# Reading a nanobody interface, variant by variant

The starting design is a nanobody (VHH) set against a carboxypeptidase regulatory-like domain-containing protein from Blastopirellula. All structures and binding outcomes here come from computation, and none has been measured.

Target sequence: MLLCAAVIVGLGAGCAGRNSNYPELAEVTGAVTVNGKPVENVSIMFDPESGGHASHGLTDAAGKFRLKYTGSTHGAELGPHKVTFIYGDADGPADVLPRKYADQTSSMNAEVTQEGPNEFTFDLKGK

Starting nanobody: DVQLVESGGGVVQPGGSLRLSCVASGYSFDYVFTGWYRQAPGKEREKVAHILIFMRIKYADSAKGRFTISRDESKNTVYLQMNSLRPEDTAAYYCRAITFIKNSDYWGQGTLVTVSS

Structure prediction before any mutation:
């Protein structure tokens, strides 16, 4: 266990009383477009390649999202993530996402860093 | 194999209240979409309310201000609190869920709500 005095200068584990079971998290925001157009109500999952806990977002009317980790806690684990998408409004328009993303045969990647910025734009191209 | 089981329906007088529950069993997962639908005799099924993932709720105009959808993730349960019930709310009420599993679209068997004097 590292001494807390050395950690005061900003090493990962932080002295902010976060001795919980949560790993270190960073805020993540971004946008989703389909062939360049913003899309609302797209659910986004950041699944850490380490096998940790996934984070989720939901796009707004401008196609923008902010990830939640659990309950009211925002952010995602550090490191590389596999990113997948589902159009979440079951009564909304059909065929909102290109098929390869809708059937999850394609995905995207993102690297979440402590330093940031963790702002990702995903353009889902295709039909 | 996911099963959705609704409960809480019954007969109530106009102005009364009922709370519907929808319990998911057989698989524990994050829901992308959960919602309540209803079908009155001789009518097409219509949406009442939904929750997208854990963040965005939407109500049909007929439900706004009277009905509240909520979710208890620890119990895999979605609720519909129905207040100020009217005879036109008489219908079979159905729970629907979509998950991050490809082509997942699950419906419950329905629970009957009758609002009459």
């Amino acid at each position: 266990m590292l001494l807390c005095a050395a950690v005061i200068v900003g090493l990962g584990a932080g002295c902010a009383g976060r001795n919980s079971n949560y790993p270190e998290l960073a805020e993540v925001t971004g946008a989703v477009t389909v062939n360049g157009k913003p899309v609302e109500n797209v659910s986004i999952m950041f699944d850490p390649e380490s096998g940790g806990h996934a984070s989720h977002g939901l796009t707004d009317a401008a196609g923008k999202f902010r990830l939640k980790y659990t309950g009211s806690t925002h952010g995602a684990e550090l490191g590389p993530h596999k990113v997948t998408f589902i159009y979440g409004d079951a009564d909304g328009p059909a065929d909102v996402l290109p098929r390869k993303y809708a059937d999850q045969t394609s995905s995207m990647n993102a690297e979440v860093t402590q330093e940031g910025p963790n702002e990702f734009t995903f353009d889902l191209k295709g039909k | 194999d996911v099963q959705l089981v609704e409960s809480g329906g019954g007969v109530v007088q106009p102005g009364g209240s009922l709370r519907l529950s929808c319990v998911a069993s057989g698989y524990s997962f994050d829901y992308v979409f959960t919602g309540w639908y209803r079908q009155a005799p001789g009518k097409e099924r219509e949406k009442v309310a939904h929750i997208l993932i854990f963040m965005r709720i939407k109500y049909a105009d007929s439900a706004k201000g009277r009905f509240t959808i909520s979710r208890d993730e620890s119990k895999n349960t979605v609720y519909l609190q129905m207040n100020s019930l009217r005879p036109e709310d008489t219908a079979a009420y159905y729970c629907r869920a979509i998950t991050f599993i490809k082509n997942s679209d699950y419906w419950g068997q329905g629970t009957l709500v009758t609002v009459s004097s």

Numbering runs sequentially along each chain and follows no antibody scheme. Mutations always refer to the binder.

The binder's V32 (CDR1), L52 and I53 (CDR2), and F100 (CDR3) rest on target strands carrying N41, S43, M45, H56, L58 and I86. Beside them, the target's G88–D91 loop meets the binder's F33 and I98, while binder residues Y37, K47 and R96 make polar contacts with its acidic side chains. Each variant is built on, and compared with, the best design so far.

## 1. L52K + R96V + T99I

What happens when CDR2 gains a charge and CDR3 loses one?

Prediction: The variant is expected to be a far weaker binder, with no reliable pose. L52 lies against target N41, L58 and G88, R96 forms a salt bridge with target D91, and T99 only grazes target I86. Valine cannot keep that bridge, and lysine may suit the leucine's packing site poorly.

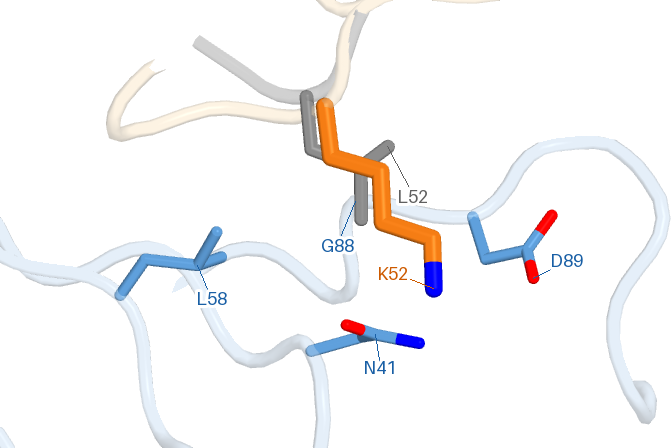
L52K, overlaid on the earlier pose near target N41, L58, G88 and D89, with the old side chain gray, the new one orange and target residues blue. Dashes in these pictures mark polar contacts in a single prediction; the description keeps to bonds found in a majority of the models.

## 2. F33M + I53K + I98D

Can methionine and charged residues replace hydrophobic side chains across the CDRs?

Prediction: These mutations are predicted to be strongly deleterious, and the model cannot place the binder with confidence. Originally, F33 covers target D89 and A90, I53 covers H56 and L58, and I98 meets A90. Burying charge is costly, and D98 could also be repelled by the acidic loop.

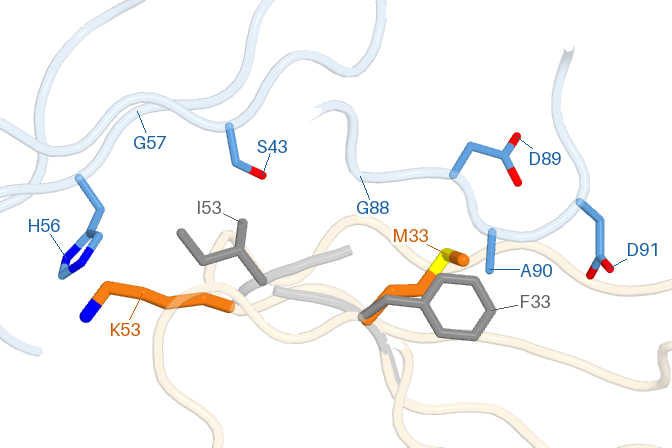
I53K and F33M, overlaid on the earlier pose near target H56, D89 and A90.

## 3. F33Q + L52N + K102G

How do amides in CDR1 and CDR2 fare alongside a glycine in CDR3?

Prediction: The variant falls far behind in the prediction, without a dependable pose. The amides offer less nonpolar surface than F33 and L52, which may weaken packing on the target's loop and strands. Glycine also removes the K102 side chain, which touches target D103.

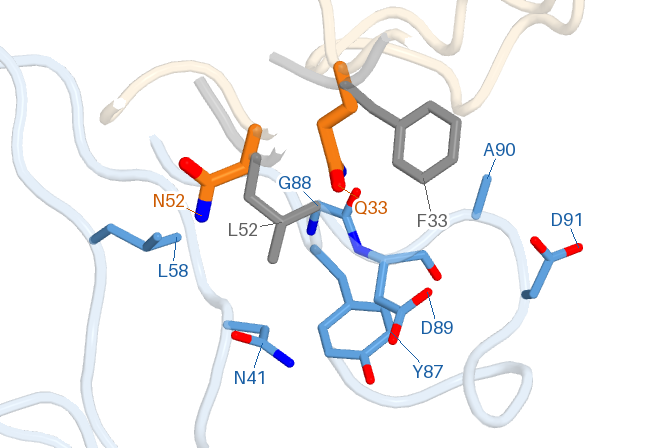
F33Q and L52N, overlaid on the earlier pose near target N41, L58, D89 and A90.

## 4. F33I + I98V + F100L

Is it enough for smaller replacements to stay hydrophobic?

Prediction: This is a much poorer predicted binder, and its placement is uncertain. F100 spans target S43, M45, H56 and I86, while F33 and I98 converge on target A90. Shrinking them together probably leaves gaps, suggesting that shape matters as well as hydrophobicity.

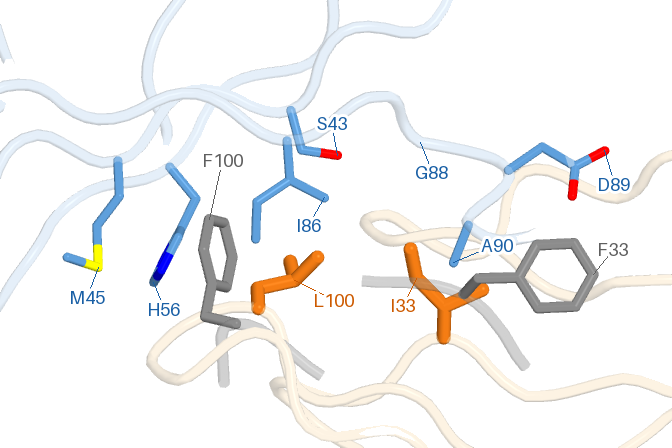
F100L and F33I beside target S43, M45, H56, I86, D89 and A90.

## 5. D30L + F33Y + T99M

What do leucine and tyrosine in CDR1 do, together with methionine in CDR3?

Prediction: The combination is predicted to be neutral, and is not kept. Y33 retains the packing on target D89 and A90, adds G88, and hydrogen-bonds to D91. L30 settles against target H56, which D30 only brushes, and M99 stays marginal at I86. Extra contacts do not guarantee a better predicted binder.

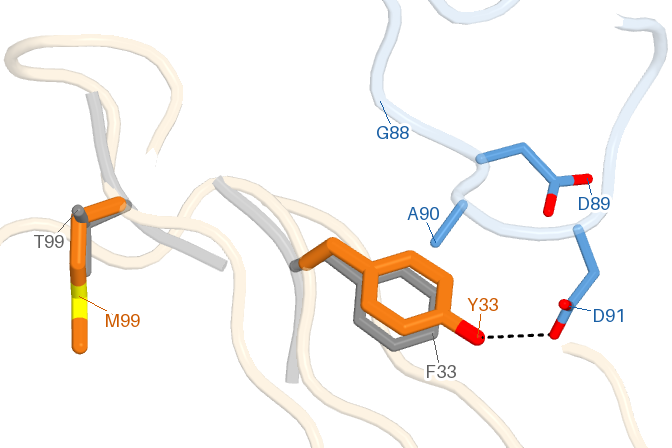
F33Y and T99M, shown with target G88, D89, A90 and D91.

## 6. D30Q + V32S

How does CDR1 respond to uncharged polar replacements?

Prediction: A far weaker binder is expected, and no trustworthy pose emerges. D30 hardly reaches the target, whereas V32 sits against target S43 and I86. Losing valine's nonpolar bulk is the likelier cause, although the mutations are not tested separately.

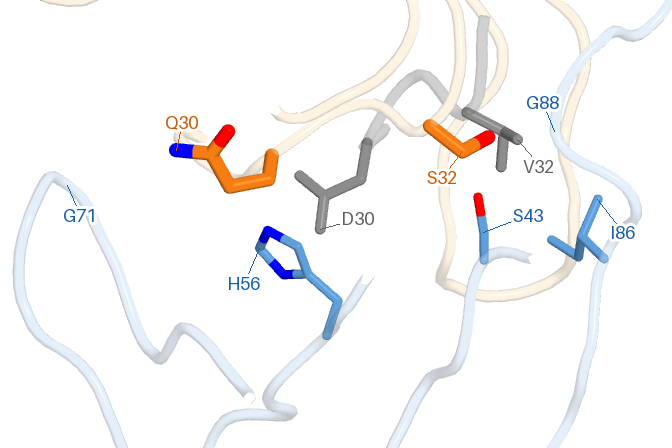
V32S and D30Q near target S43, H56 and I86.

## 7. D30N + F54Y + R96A

What follows from an amide in CDR1, a hydroxyl in CDR2 and alanine in CDR3?

Prediction: The set is predicted to be heavily deleterious, leaving the pose unresolved. As in variant 1, the partner that R96 provides for target D91 is removed, which may explain both results. Tyrosine could also crowd the site where F54 meets target H56 and K68.

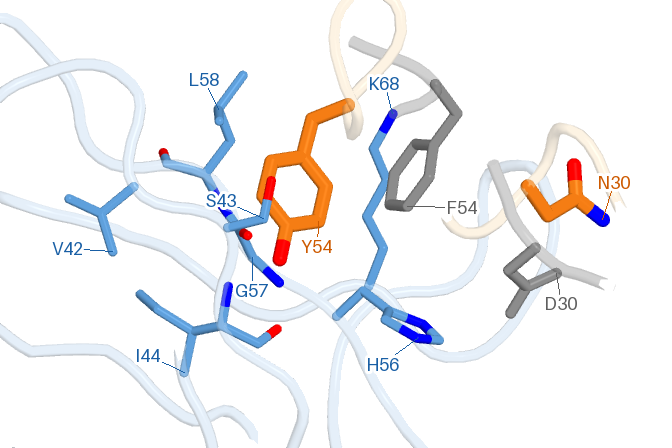
F54Y and D30N, overlaid on the earlier pose near target H56, L58 and K68.

## 8. Y31N + F54V + I98L

What if aromatics in CDR1 and CDR2 shrink while a CDR3 isoleucine becomes leucine?

Prediction: The variant comes out ahead in the prediction and becomes the best design so far. V54 packs on target L58 instead of H56 and K68, and the binder's framework E73 gains a salt bridge with K68, perhaps because the ring is gone. L98 still meets target A90, and position 31 stays out of contact. Binder F100 adds target F85, while L52 loses N41.

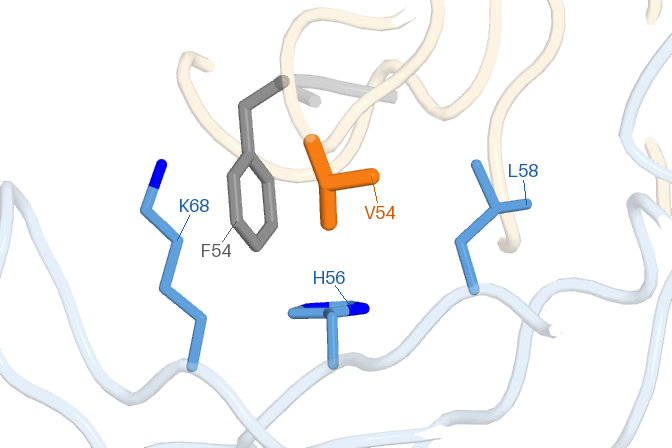
F54V with target H56, L58 and K68.

## 9. F33P + I57T + N103Q

How does proline in CDR1 combine with changes in the other CDRs?

Prediction: The result is a much poorer predicted binder with no settled pose. Binder I57 and N103 have no lasting target contacts at this stage, but F33 covers target G88, D89 and A90. Proline removes that ring and constrains the backbone, making it the main suspect.

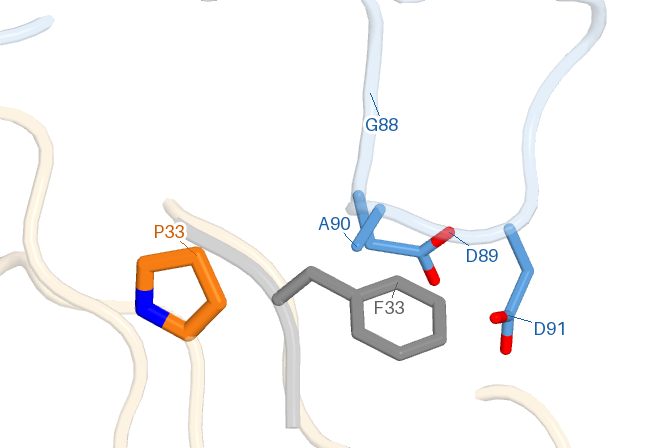
F33P beside the target's G88–D91 loop.

## 10. F29N + M55D + K102D

What do an asparagine in CDR1 and aspartates in CDR2 and CDR3 bring?

Prediction: This variant is expected to be a far stronger binder, and all its mutations are carried forward. None of the replaced residues holds a steady target contact. D55 now forms a salt bridge with target K68, while binder E73 switches from K68 to the backbone of target G71. Binder V54 also packs on K68, and K47 loses its bridge to target D89. The new charge pair plausibly helps, though N29 and D102 may contribute without touching the target.

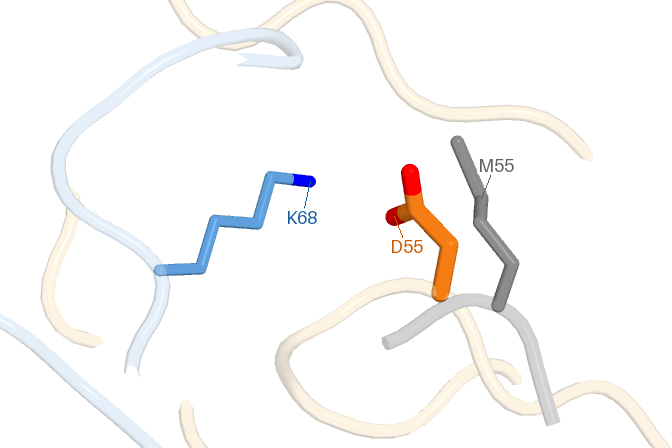
M55D and target K68.

## 11. F33W + I53Y + F100D

Can larger aromatics in CDR1 and CDR2 accompany an aspartate in CDR3?

Prediction: The variant lands far behind in the prediction and cannot be positioned reliably. F100 now covers target S43, I44, M45, H56, F85 and I86, a largely nonpolar patch that aspartate is unlikely to suit. W33 and Y53 may also be too bulky for their sites.

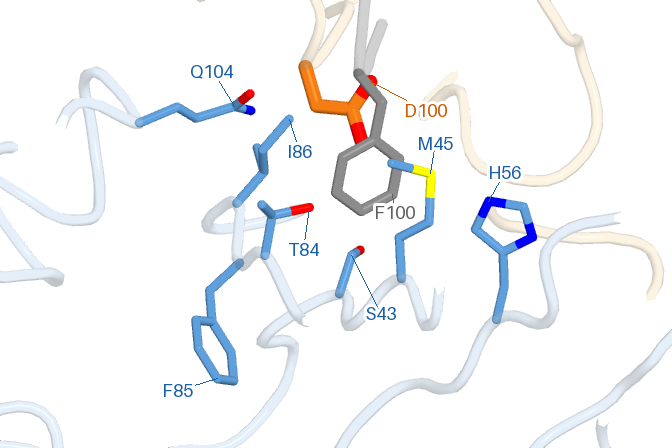
F100D, overlaid on the earlier pose near target S43, M45, H56, F85 and I86.

## 12. I101S + D105T

What is the effect of small hydroxyl side chains in CDR3?

Prediction: The pair is predicted to be beneficial and joins the best design so far. Previously out of contact, these positions now just brush the target, S101 at Q104 and T105 at A90. Binder L98 gains packing on target I86 and G88, and E73 regains its bridge to K68. The benefit may be indirect, through a better-seated CDR3 or less negative charge near the acidic loop.

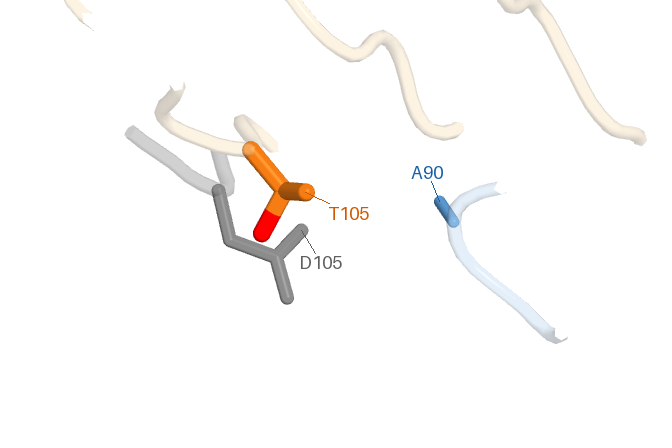
D105T and target A90.

## 13. F33P + T34V + N103S

Does it matter if proline comes with a neighboring valine and a CDR3 serine?

Prediction: A much weaker binder is expected, with no credible pose. The F33 ring again leaves target D89 and A90. T34 has no steady contact to lose, but binder N103 now packs on target I86 and hydrogen-bonds to the A102 backbone, so shortening it may add to the cost.

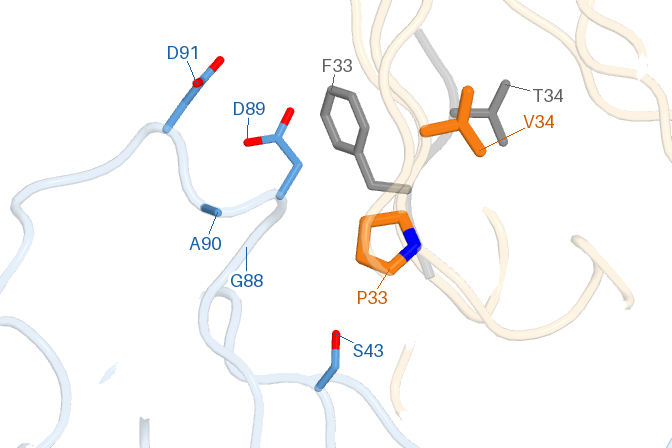
F33P and T34V near target S43 and G88–D91.

## 14. F33P + I53V

What happens when proline is paired with a shorter CDR2 side chain?

Prediction: The pair is predicted to be strongly deleterious. P33 touches target I86 and D89 but gives up A90. V53 keeps target H56 and L58 and adds S43, while binder V32, L52 and R56 lose contacts with target S43, N41 and T59, respectively. The interface appears to shift, and its new contacts do not seem to compensate.

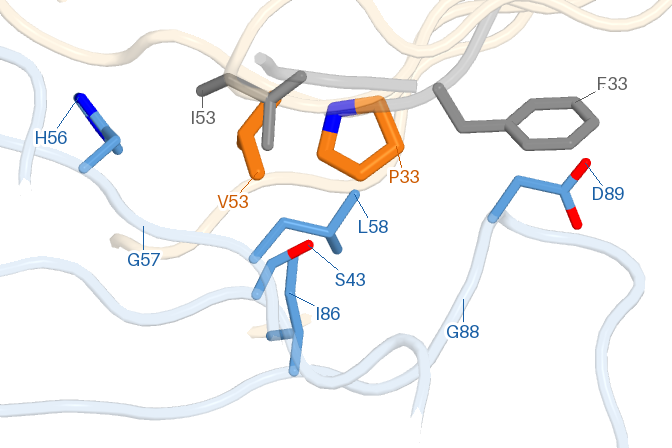
I53V and F33P with target S43, H56, L58, I86 and D89.

## 15. L52N + I53V

How do neighboring CDR2 replacements, one polar and one smaller, behave?

Prediction: This is a far poorer predicted binder. N52 keeps target L58 but loses N41, and V53 loses L58 while keeping H56 and gaining a backbone hydrogen bond to K68. Binder R56 loses its hydrogen bonds to target N41 and T59. The original side chains may help hold CDR2 in register.

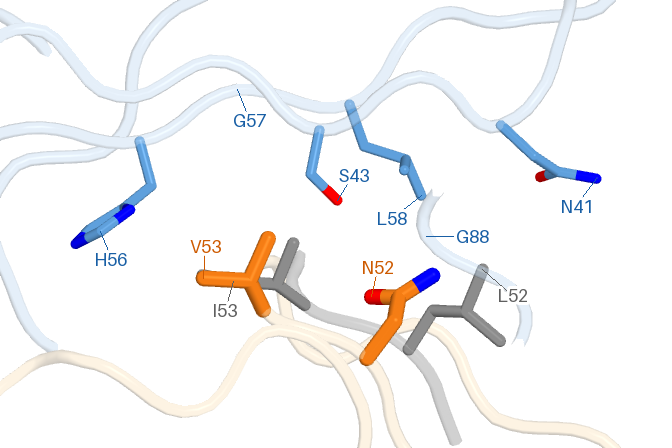
L52N and I53V with target N41, H56 and L58.

## 16. F33P + I57T

What does proline do with only a CDR2 threonine for company?

Prediction: The variant trails far behind in the prediction. Position 57 stays clear of the target, while P33 trades target A90 for I86. Binder V32 and L52 lose the same contacts as in variant 14, and L98 leaves target G88. The repeated pattern points toward the shared proline.

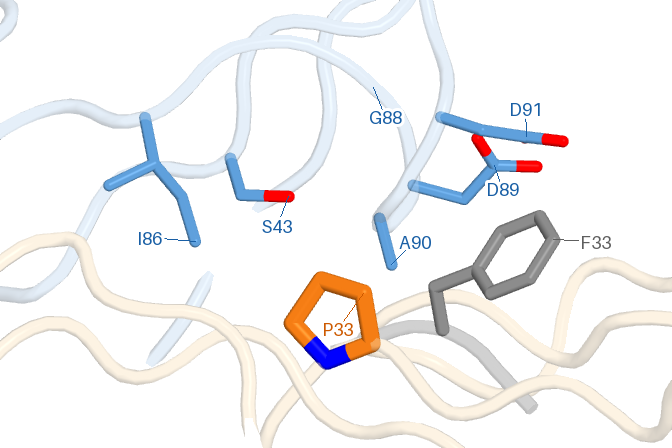
F33P with target S43, I86 and G88–D91.

## 17. V32E + F33P

Can CDR1 take glutamate and proline side by side?

Prediction: The expected result is a far weaker binder, whose pose remains uncertain. Besides removing the F33 ring, this puts a charge where V32 packs on target S43 and I86. Together with variant 6, it suggests that position 32 prefers a nonpolar residue.

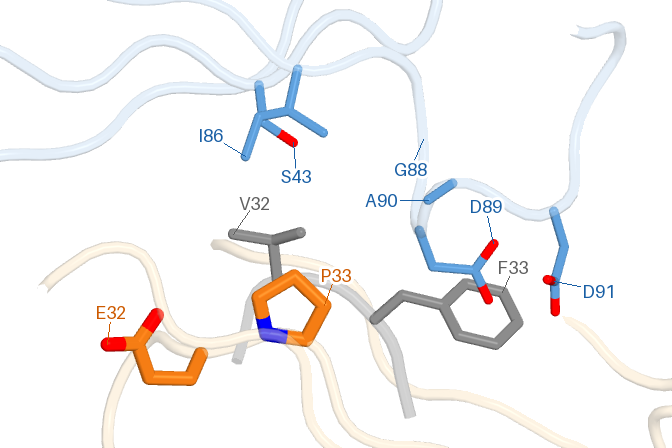
V32E and F33P near target S43, I86, D89 and A90.

## 18. I53V + R56E + N103S

What comes of reversing a CDR2 charge while trimming other side chains?

Prediction: The variant is a poorer predicted binder and is set aside. E56 keeps target L58 but lacks arginine's hydrogen bonds to N41 and the T59 backbone. V53 loses target L58. S103 keeps the bond to target A102 and adds one to Q104, but loses I86. Any of these losses could contribute.

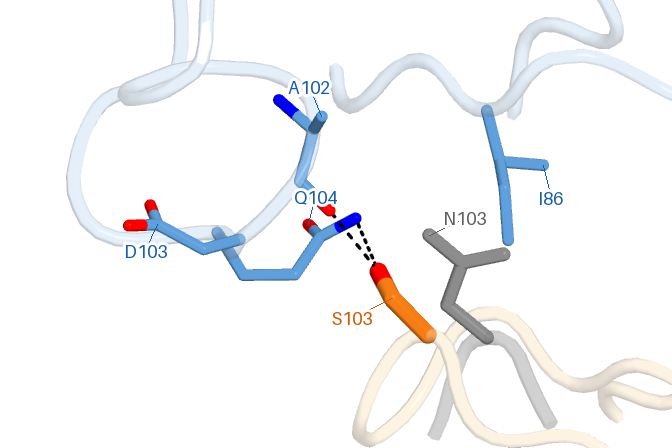
N103S with target I86, A102, D103 and Q104.

## What this target wants

The best design overall is variant 12, which carries F29N + Y31N + F54V + M55D + I98L + I101S + K102D + D105T. It is expected to be a far stronger binder than the start, and its interface is modelled with confidence.

Final nanobody: DVQLVESGGGVVQPGGSLRLSCVASGYSNDNVFTGWYRQAPGKEREKVAHILIVDRIKYADSAKGRFTISRDESKNTVYLQMNSLRPEDTAAYYCRALTFSDNSTYWGQGTLVTVSS

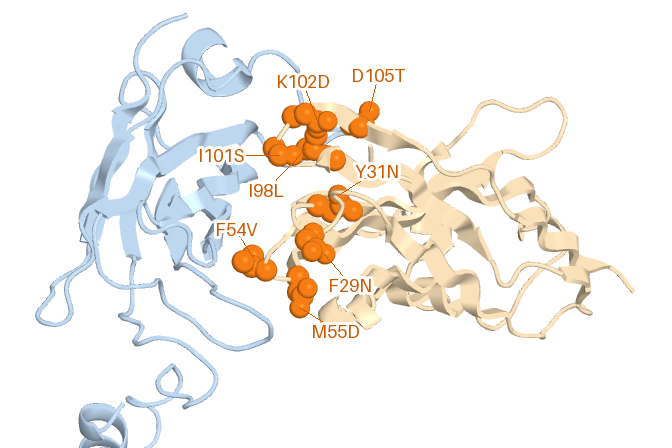
The whole final complex, with the target pale blue, the binder pale orange and side chains that differ from the start as orange spheres.

Because mutations come in groups, individual preferences remain inferences. On the target's strands, the predictions favor hydrophobic binder residues: V32 at S43 and I86, L52 and I53 at L58, and the broad ring of F100 across M45, H56 and I86. Binder R56 and N103 add hydrogen bonds around that core.

At the target's acidic loop, they favor binder F33 (tyrosine appears tolerated) and L98 for packing, with Y37, K47 and R96 engaging D91. Near target K68, they favor a small V54 and acidic binder residues. E73 makes the salt bridge in the final model, where D55 has no steady contact.

The predictions disfavor proline at binder position 33, smaller or polar replacements in the hydrophobic core, and loss of R56 or R96. The predicted gains come from keeping that core and adjusting the positions around it.